An arginine stood on one of the target's helices, with a leucine beside it and acidic side chains nearby. The target was an ArsR/SmtB family metalloregulator, a transcription factor from Agrobacterium, and the binder was a nanobody. Every structure and effect on binding here was a computational prediction, at best a reasonable guess, and none was measured.

The target sequence was: MLKPVDLMAAMANEHRLDILRLLLQQEINVSDLANRIGLSHSALSQHLAKLRAFNLVQTRRDAQTVYYSSRHHAARMLIDCLDAIENEPSHPIERSKLDHEVNEYALL

The starting nanobody was: QVQLVESGGGLVQVGGSLRLSCVVSGSISDIYLIGWYRQAPGKRREMVADINPNGNAFYAGSVKGRFTISRDNAKKTSYLQMNNVKPEDTGVYYCRLLNGRSYWGQGTQVTVSS

In silico complex, binder last:
Amino acid sequence: MLKPVDLMAAMANEHRLDILRLLLQQEINVSDLANRIGLSHSALSQHLAKLRAFNLVQTRRDAQTVYYSSRHHAARMLIDCLDAIENEPSHPIERSKLDHEVNEYALL
Amino acid sequence: QVQLVESGGGLVQVGGSLRLSCVVSGSISDIYLIGWYRQAPGKRREMVADINPNGNAFYAGSVKGRFTISRDNAKKTSYLQMNNVKPEDTGVYYCRLLNGRSYWGQGTQVTVSS
Repeated sequence: MLKPVDLMAAMANEHRLDILRLLLQQEINVSDLANRIGLSHSALSQHLAKLRAFNLVQTRRDAQTVYYSSRHHAARMLIDCLDAIENEPSHPIERSKLDHEVNEYALL
Repeated sequence: QVQLVESGGGLVQVGGSLRLSCVVSGSISDIYLIGWYRQAPGKRREMVADINPNGNAFYAGSVKGRFTISRDNAKKTSYLQMNNVKPEDTGVYYCRLLNGRSYWGQGTQVTVSS
């Protein structure tokens, strides 16, 4: 079982979050993934290695092509939670409450 | 706050064409990967197409050759040109923006009728 801190550490990077967002939706070969994410193959490989180390992604080989995908339940749940937080409507609450919420979401 | 607003959905006959638009508004520093997903009744949301800042487009196999995605960076808009539509193209079409964060539009209905 993956410890929560290891899951969080593996996902603590904007590229790895976007990689997971794509791979949770579909299987993608490495070349296409690099192009879509806008990374060199070497940079993508480093990110994929971190995700593989925590079993957040899996591979399938079809001849000379390596495909990546993700079916990791906890990663999907955390991604959904992060996306829900980011799309939360603004809160027309008292100014003091808004200041506390800003501290929770990082600076705007 | 970032908003994605889809438009252009509606009823279209089999073999016909339809053009969807997605306008990104709000304070956003980076419009990186923008794309279209669709969801038919009773099915999971699936990727249709996306396009990166350099104009490289990627398509689901089921729409390749029939659909064309494009983007206008100055207008912060993505377009999905749907040609030779089929009944299986029926569904709610969602715009999605990825830039380390994920934003979704509210969707626009496309219905293909015989």

Numbering ran sequentially along each chain, without an antibody scheme. That arginine, the target's Arg21, faced the binder's CDR3, which also reached the target's Glu86 and Asn87. CDR1 met the target's Leu22, and CDR2 met its Asp32, Asn35 and Arg36. All edits were to the binder.

We began with L98N, predicted to be strongly destabilizing for binding. The binder's Leu98, in CDR3, had rested against the target's Arg21 and Leu22. With asparagine there, no reliable complex emerged, suggesting that a polar amide could not replace that hydrophobic cover.

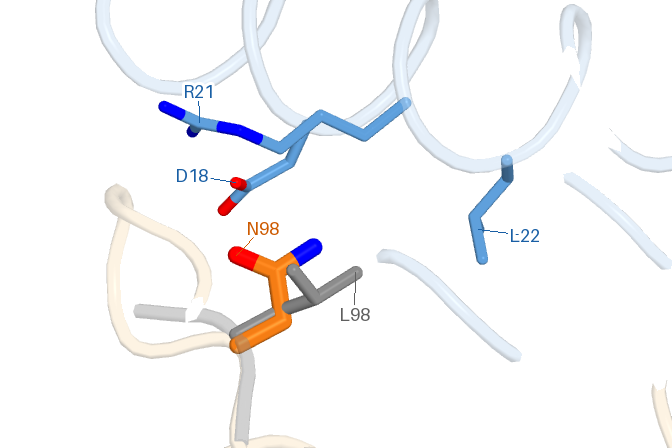
L98N is overlaid on the earlier pose near the target's Asp18, Arg21 and Leu22, with the old side chain gray, the new one orange and target residues blue. Each close-up shows one of several predicted models, with close polar atoms joined by dashes; a bond that most other predictions lack is treated as absent in the text.

Against F58L+N99S+G100Y, the starting design remained much the better predicted binder. The binder's Phe58 had covered the target's Asp32, Asn35 and Arg36, its Asn99 had grazed Glu14 and Asp18, and its Gly100 backbone had hydrogen bonded to Asp18 and Arg21. The variant's placement was uncertain. Tyrosine may have crowded the glycine's spot, but no edit was tested alone.

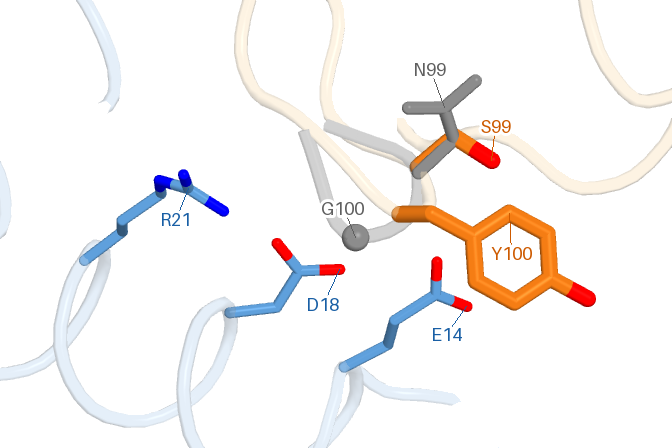
G100Y and N99S are overlaid on the earlier pose near the target's Glu14, Asp18 and Arg21.

L33I+D50V+G100W shifted predicted binding very unfavorably, again without a dependable arrangement. It reshaped the CDR1 leucine touching the target's Leu22, removed the CDR2 charge paired with the target's Arg36, and put a large ring in the glycine's place. Any of these could have been responsible.

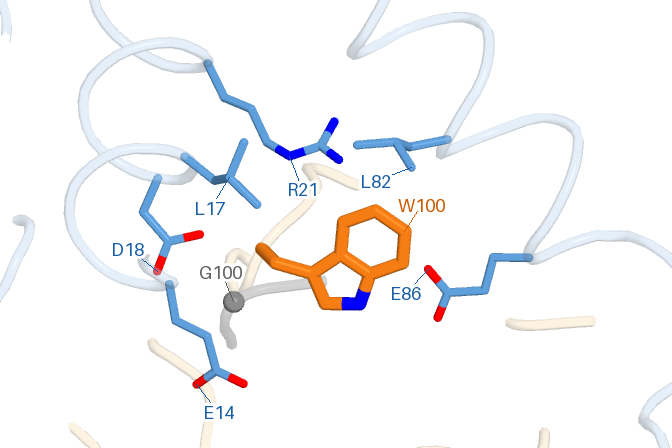
G100W is shown with the target's Glu14, Asp18, Arg21 and Glu86.

Y103W was predicted to stabilize binding and became the running best. In CDR3, tyrosine had only brushed the target's Asn87, whereas tryptophan lay against both Glu86 and Asn87. The broader contact apparently outweighed two lost hydrogen bonds, from the binder's Tyr32 to the target's Gly38 and from its Ser102 to Glu86.

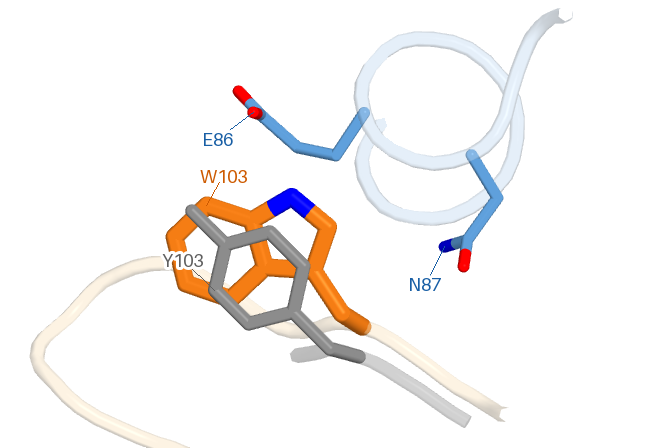
Y103W is shown with the target's Glu86 and Asn87.

With N56V+N99L+R101F, the running best stayed far ahead in predicted binding. Binder position 56 lost its light touch on the target's Asn35, and position 99 only skimmed Asp18. Phe101 lay against the target's Leu82 and Glu86 but gave up arginine's salt bridge to Glu86. Hydrogen bonds appeared elsewhere, while the binder's Arg96 lost its contact with Arg21 and a salt bridge to Asp83. The blame could not be divided.

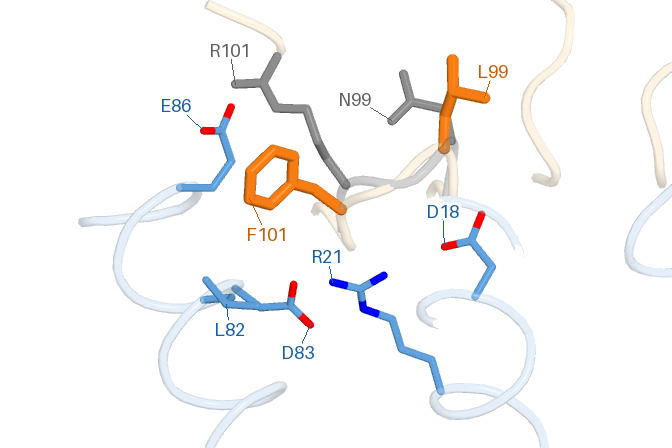
R101F and N99L are shown with the target's Asp18, Leu82 and Glu86.

W103L, placed in the running best, shifted predicted binding favorably and was kept. Leucine let go of the target's Asn87 but held Glu86. The binder's Ser102 regained its backbone bond to Glu86 and added a hydrogen bond to Asp83, while its Leu33 reached Arg36. A compact side chain perhaps let the neighbors settle better.

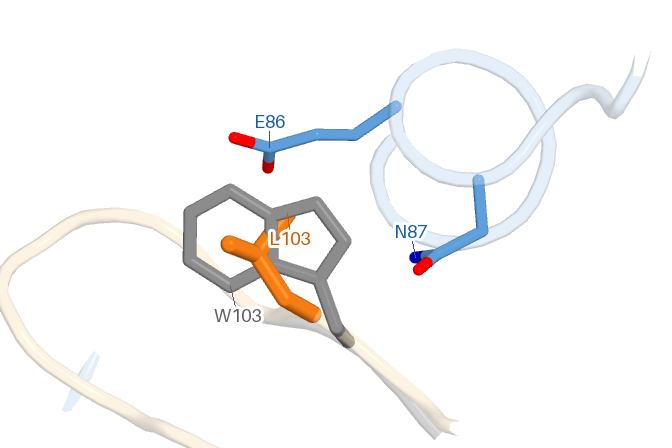
W103L is shown with the target's Glu86 and Asn87.

The next round, S102A, was destabilizing for predicted binding. Alanine still touched the target's Arg21 and kept the backbone bond to Asn87, but the bonds to Asp83 and Glu86 disappeared, as did the salt bridge from the binder's Arg96 to Asp83. The serine hydroxyl probably helped organize this polar patch.

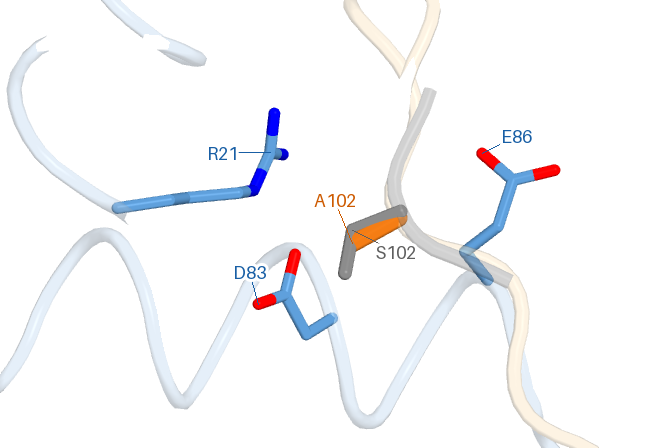
S102A is shown with the target's Arg21, Asp83 and Glu86.

Faced with L33Y, the running best was much the stronger predicted binder. The binder's leucine had spanned the target's Leu22 and Arg36, while tyrosine touched only Leu22. A long, flat ring seemed a poor fit between them.

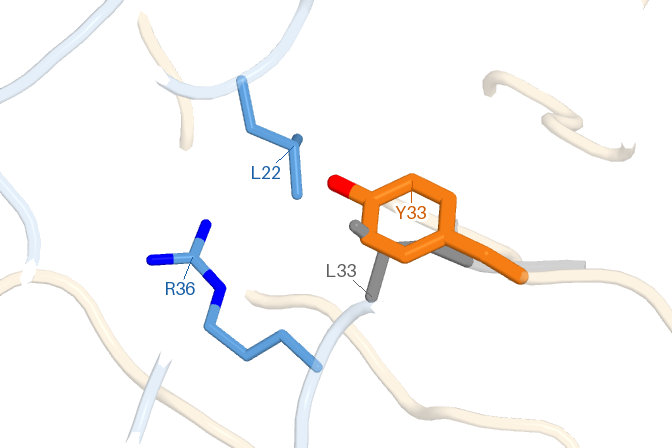
L33Y is shown with the target's Leu22 and Arg36.

F58E moved predicted binding unfavorably. The binder's aromatic ring had covered the target's Asp32, Asn35 and Arg36. Glutamate kept contact with Arg36 but brought its negative charge near Asp32, so repulsion and lost surface were both plausible costs.

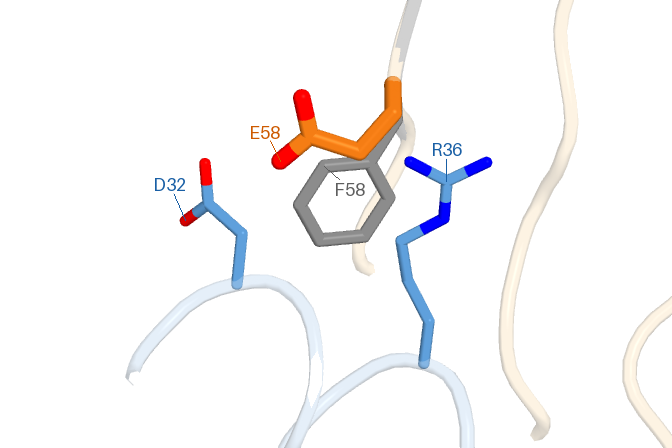
F58E is shown with the target's Asp32 and Arg36, with the old binder overlaid on the new pose.

L98R+S102Y+L103D was predicted to destabilize binding severely, and no credible complex formed. It put a positive charge where the binder had touched the target's Leu22, a ring where serine had bonded to Asp83, and an acid where leucine had met Glu86. Each looked chemically awkward, though their effects were inseparable.

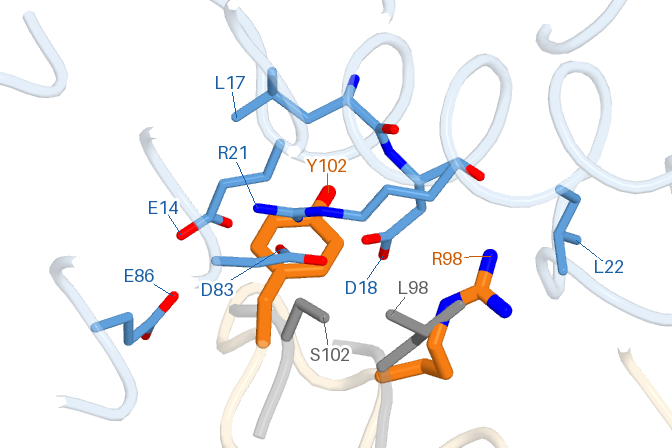
L98R and S102Y are overlaid on the earlier pose near the target's Arg21, Leu22, Asp83 and Glu86.

Set against L33K+D50E+G100S, the running best kept a wide lead in predicted binding. Lysine brought a positive charge toward the target's Leu22 and Arg36, glutamate lengthened the acid paired with Arg36, and serine added a side chain near Asp18 and Arg21. The variant could not be placed reliably, leaving the cause open.

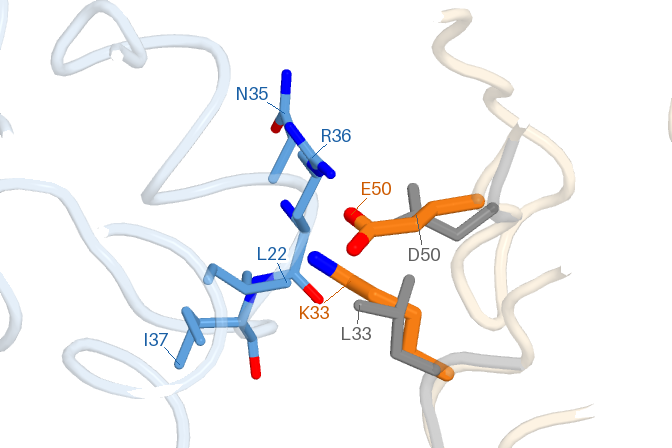
L33K and D50E are overlaid on the earlier pose near the target's Leu22, Asn35 and Arg36.

Y32R+F58Y+R101F shifted predicted binding favorably and became the running best. The binder's Tyr32 no longer had a lasting contact, whereas arginine there formed a salt bridge with the target's Glu14. Tyr58 kept a ring against the target's Asp32 and Arg36, though not Asn35, and Phe101 still touched Glu86 without a salt bridge. Elsewhere, the binder's Arg96 gained a hydrogen bond to Gln25, while its Ser102 lost the one to Asp83. The new charge pair was an appealing explanation, but the credit belonged to the set.

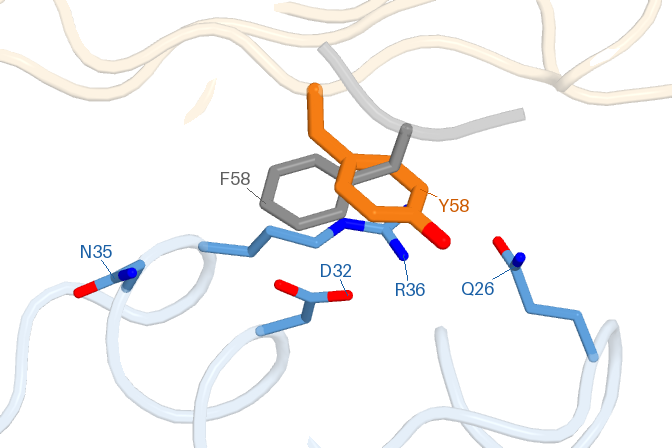
F58Y is shown with the target's Gln26, Asp32, Asn35 and Arg36.

L103W was strongly destabilizing in the prediction. Tryptophan touched the target's Glu86 as leucine had. Despite some new contacts, three binder residues lost partners: Leu33 left Arg36, Arg96 lost its bridge to Asp83, and Ser102 lost its backbone bond to Glu86. Tryptophan had beaten tyrosine here but now trailed leucine in two backgrounds, perhaps because its bulk displaced neighbors.

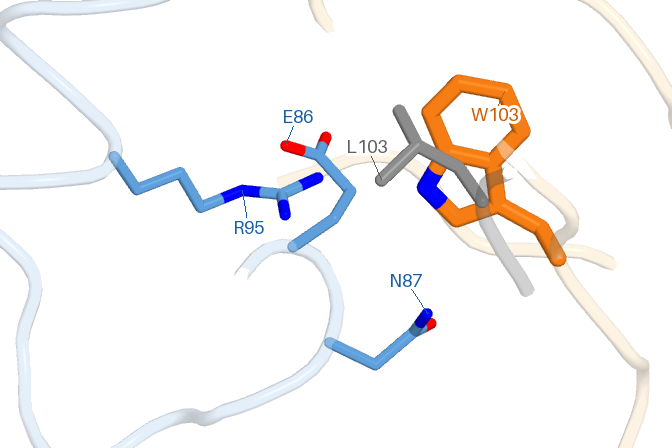
L103W is shown with the target's Glu86, Asn87 and Arg95.

Compared with R96F, the running best was by far the better predicted binder. The binder's Arg96, in CDR3, had hydrogen bonded to the target's Gln25 and paired with Asp83, while phenylalanine found no lasting partner. Removing the like charge near the target's Arg21 apparently could not repay those losses.

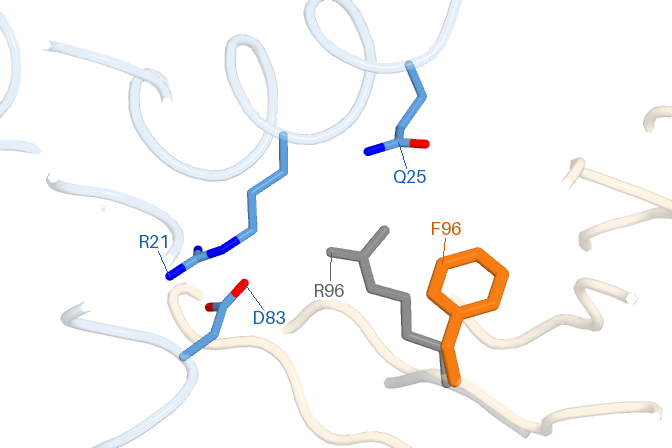
R96F is shown with the target's Arg21, Gln25 and Asp83.

Y58F+S102N+L103Y moved predicted binding sharply downward. The binder's Phe58 traded the target's Asp32 for Asn35, its Asn102 backbone bonded to Asp83 instead of Glu86, and its Tyr103 added a hydrogen bond to Glu86. Meanwhile, the binder's Arg96 lost Gln25 and Asp83 and came near the target's positive Arg36. That rearrangement may have been the cost, whichever edit caused it.

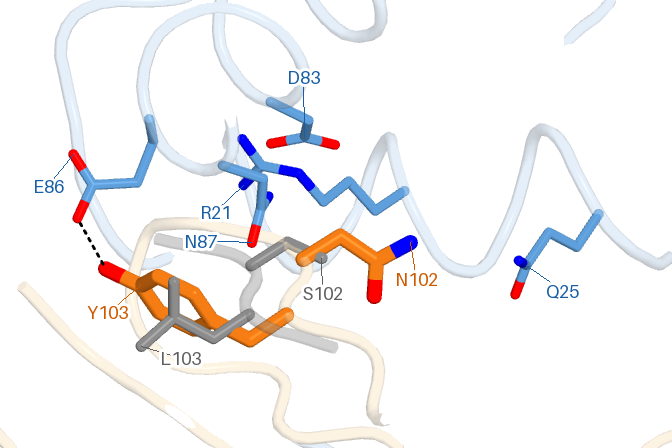
S102N and L103Y are shown with the target's Arg21, Asp83, Glu86 and Asn87.

S27R was roughly neutral for predicted binding and was not carried forward. Neither serine nor arginine at this CDR1 position held a contact with the target, so the added charge presumably had little to act on.

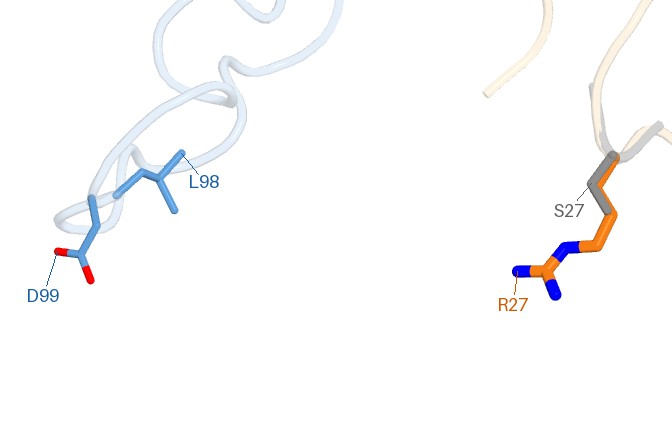
S27R is shown with the target's Leu98 and Asp99.

With L33P, the running best remained far superior in predicted binding. The binder's leucine had lain against the target's Leu22 and Arg36, and the proline variant had no trustworthy placement. Proline's short reach and constrained backbone could each have upset that fit.

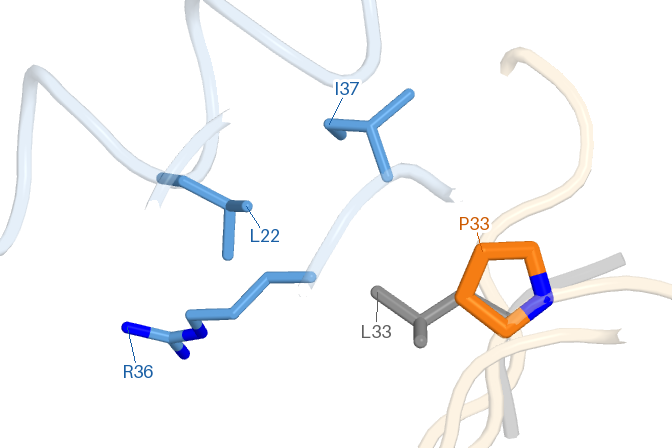
L33P is overlaid or modelled near the target's Leu22, Arg36 and Ile37.

The overall best thus carried Y32R+F58Y+R101F+Y103L. It was predicted to bind far better than the start, with a confidently modelled interface.

Its sequence was: QVQLVESGGGLVQVGGSLRLSCVVSGSISDIRLIGWYRQAPGKRREMVADINPNGNAYYAGSVKGRFTISRDNAKKTSYLQMNNVKPEDTGVYYCRLLNGFSLWGQGTQVTVSS

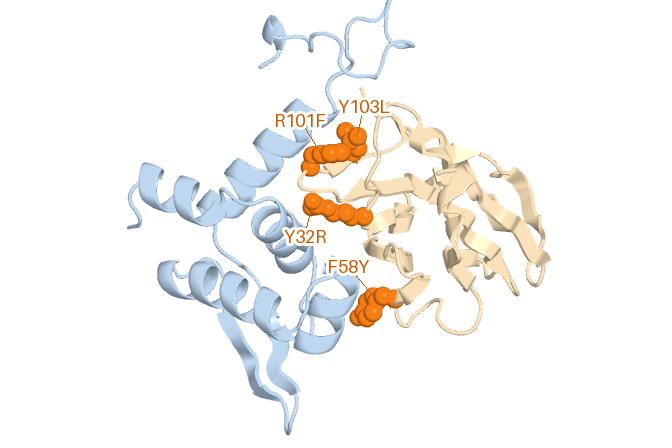
The final complex is shown with the target pale blue, the binder pale orange and the side chains that differ from the start as orange spheres.

So what did this target want? The predictions favored leucines at binder positions 33 and 98, covering the target's Leu22 and the arginines on either side. They favored Arg96 reaching the target's Gln25 and Asp83, serine at 102, a compact leucine at 103 against Glu86, and an aromatic ring at 58 over Asp32 and Arg36. The binder's Arg32, paired with Glu14, and its Phe101 were supported only as part of a set. Its Asp50, paired with Arg36, and Gly100, bonded to Asp18 and Arg21, looked worth keeping, though neither was changed alone.

The predictions disfavored tyrosine or proline at binder position 33, a polar replacement at 98, an acid at 58, alanine at 102, and large rings in place of Arg96 or Leu103. A new contact was often a poor bargain when it came with the loss of the neighbors' existing ones.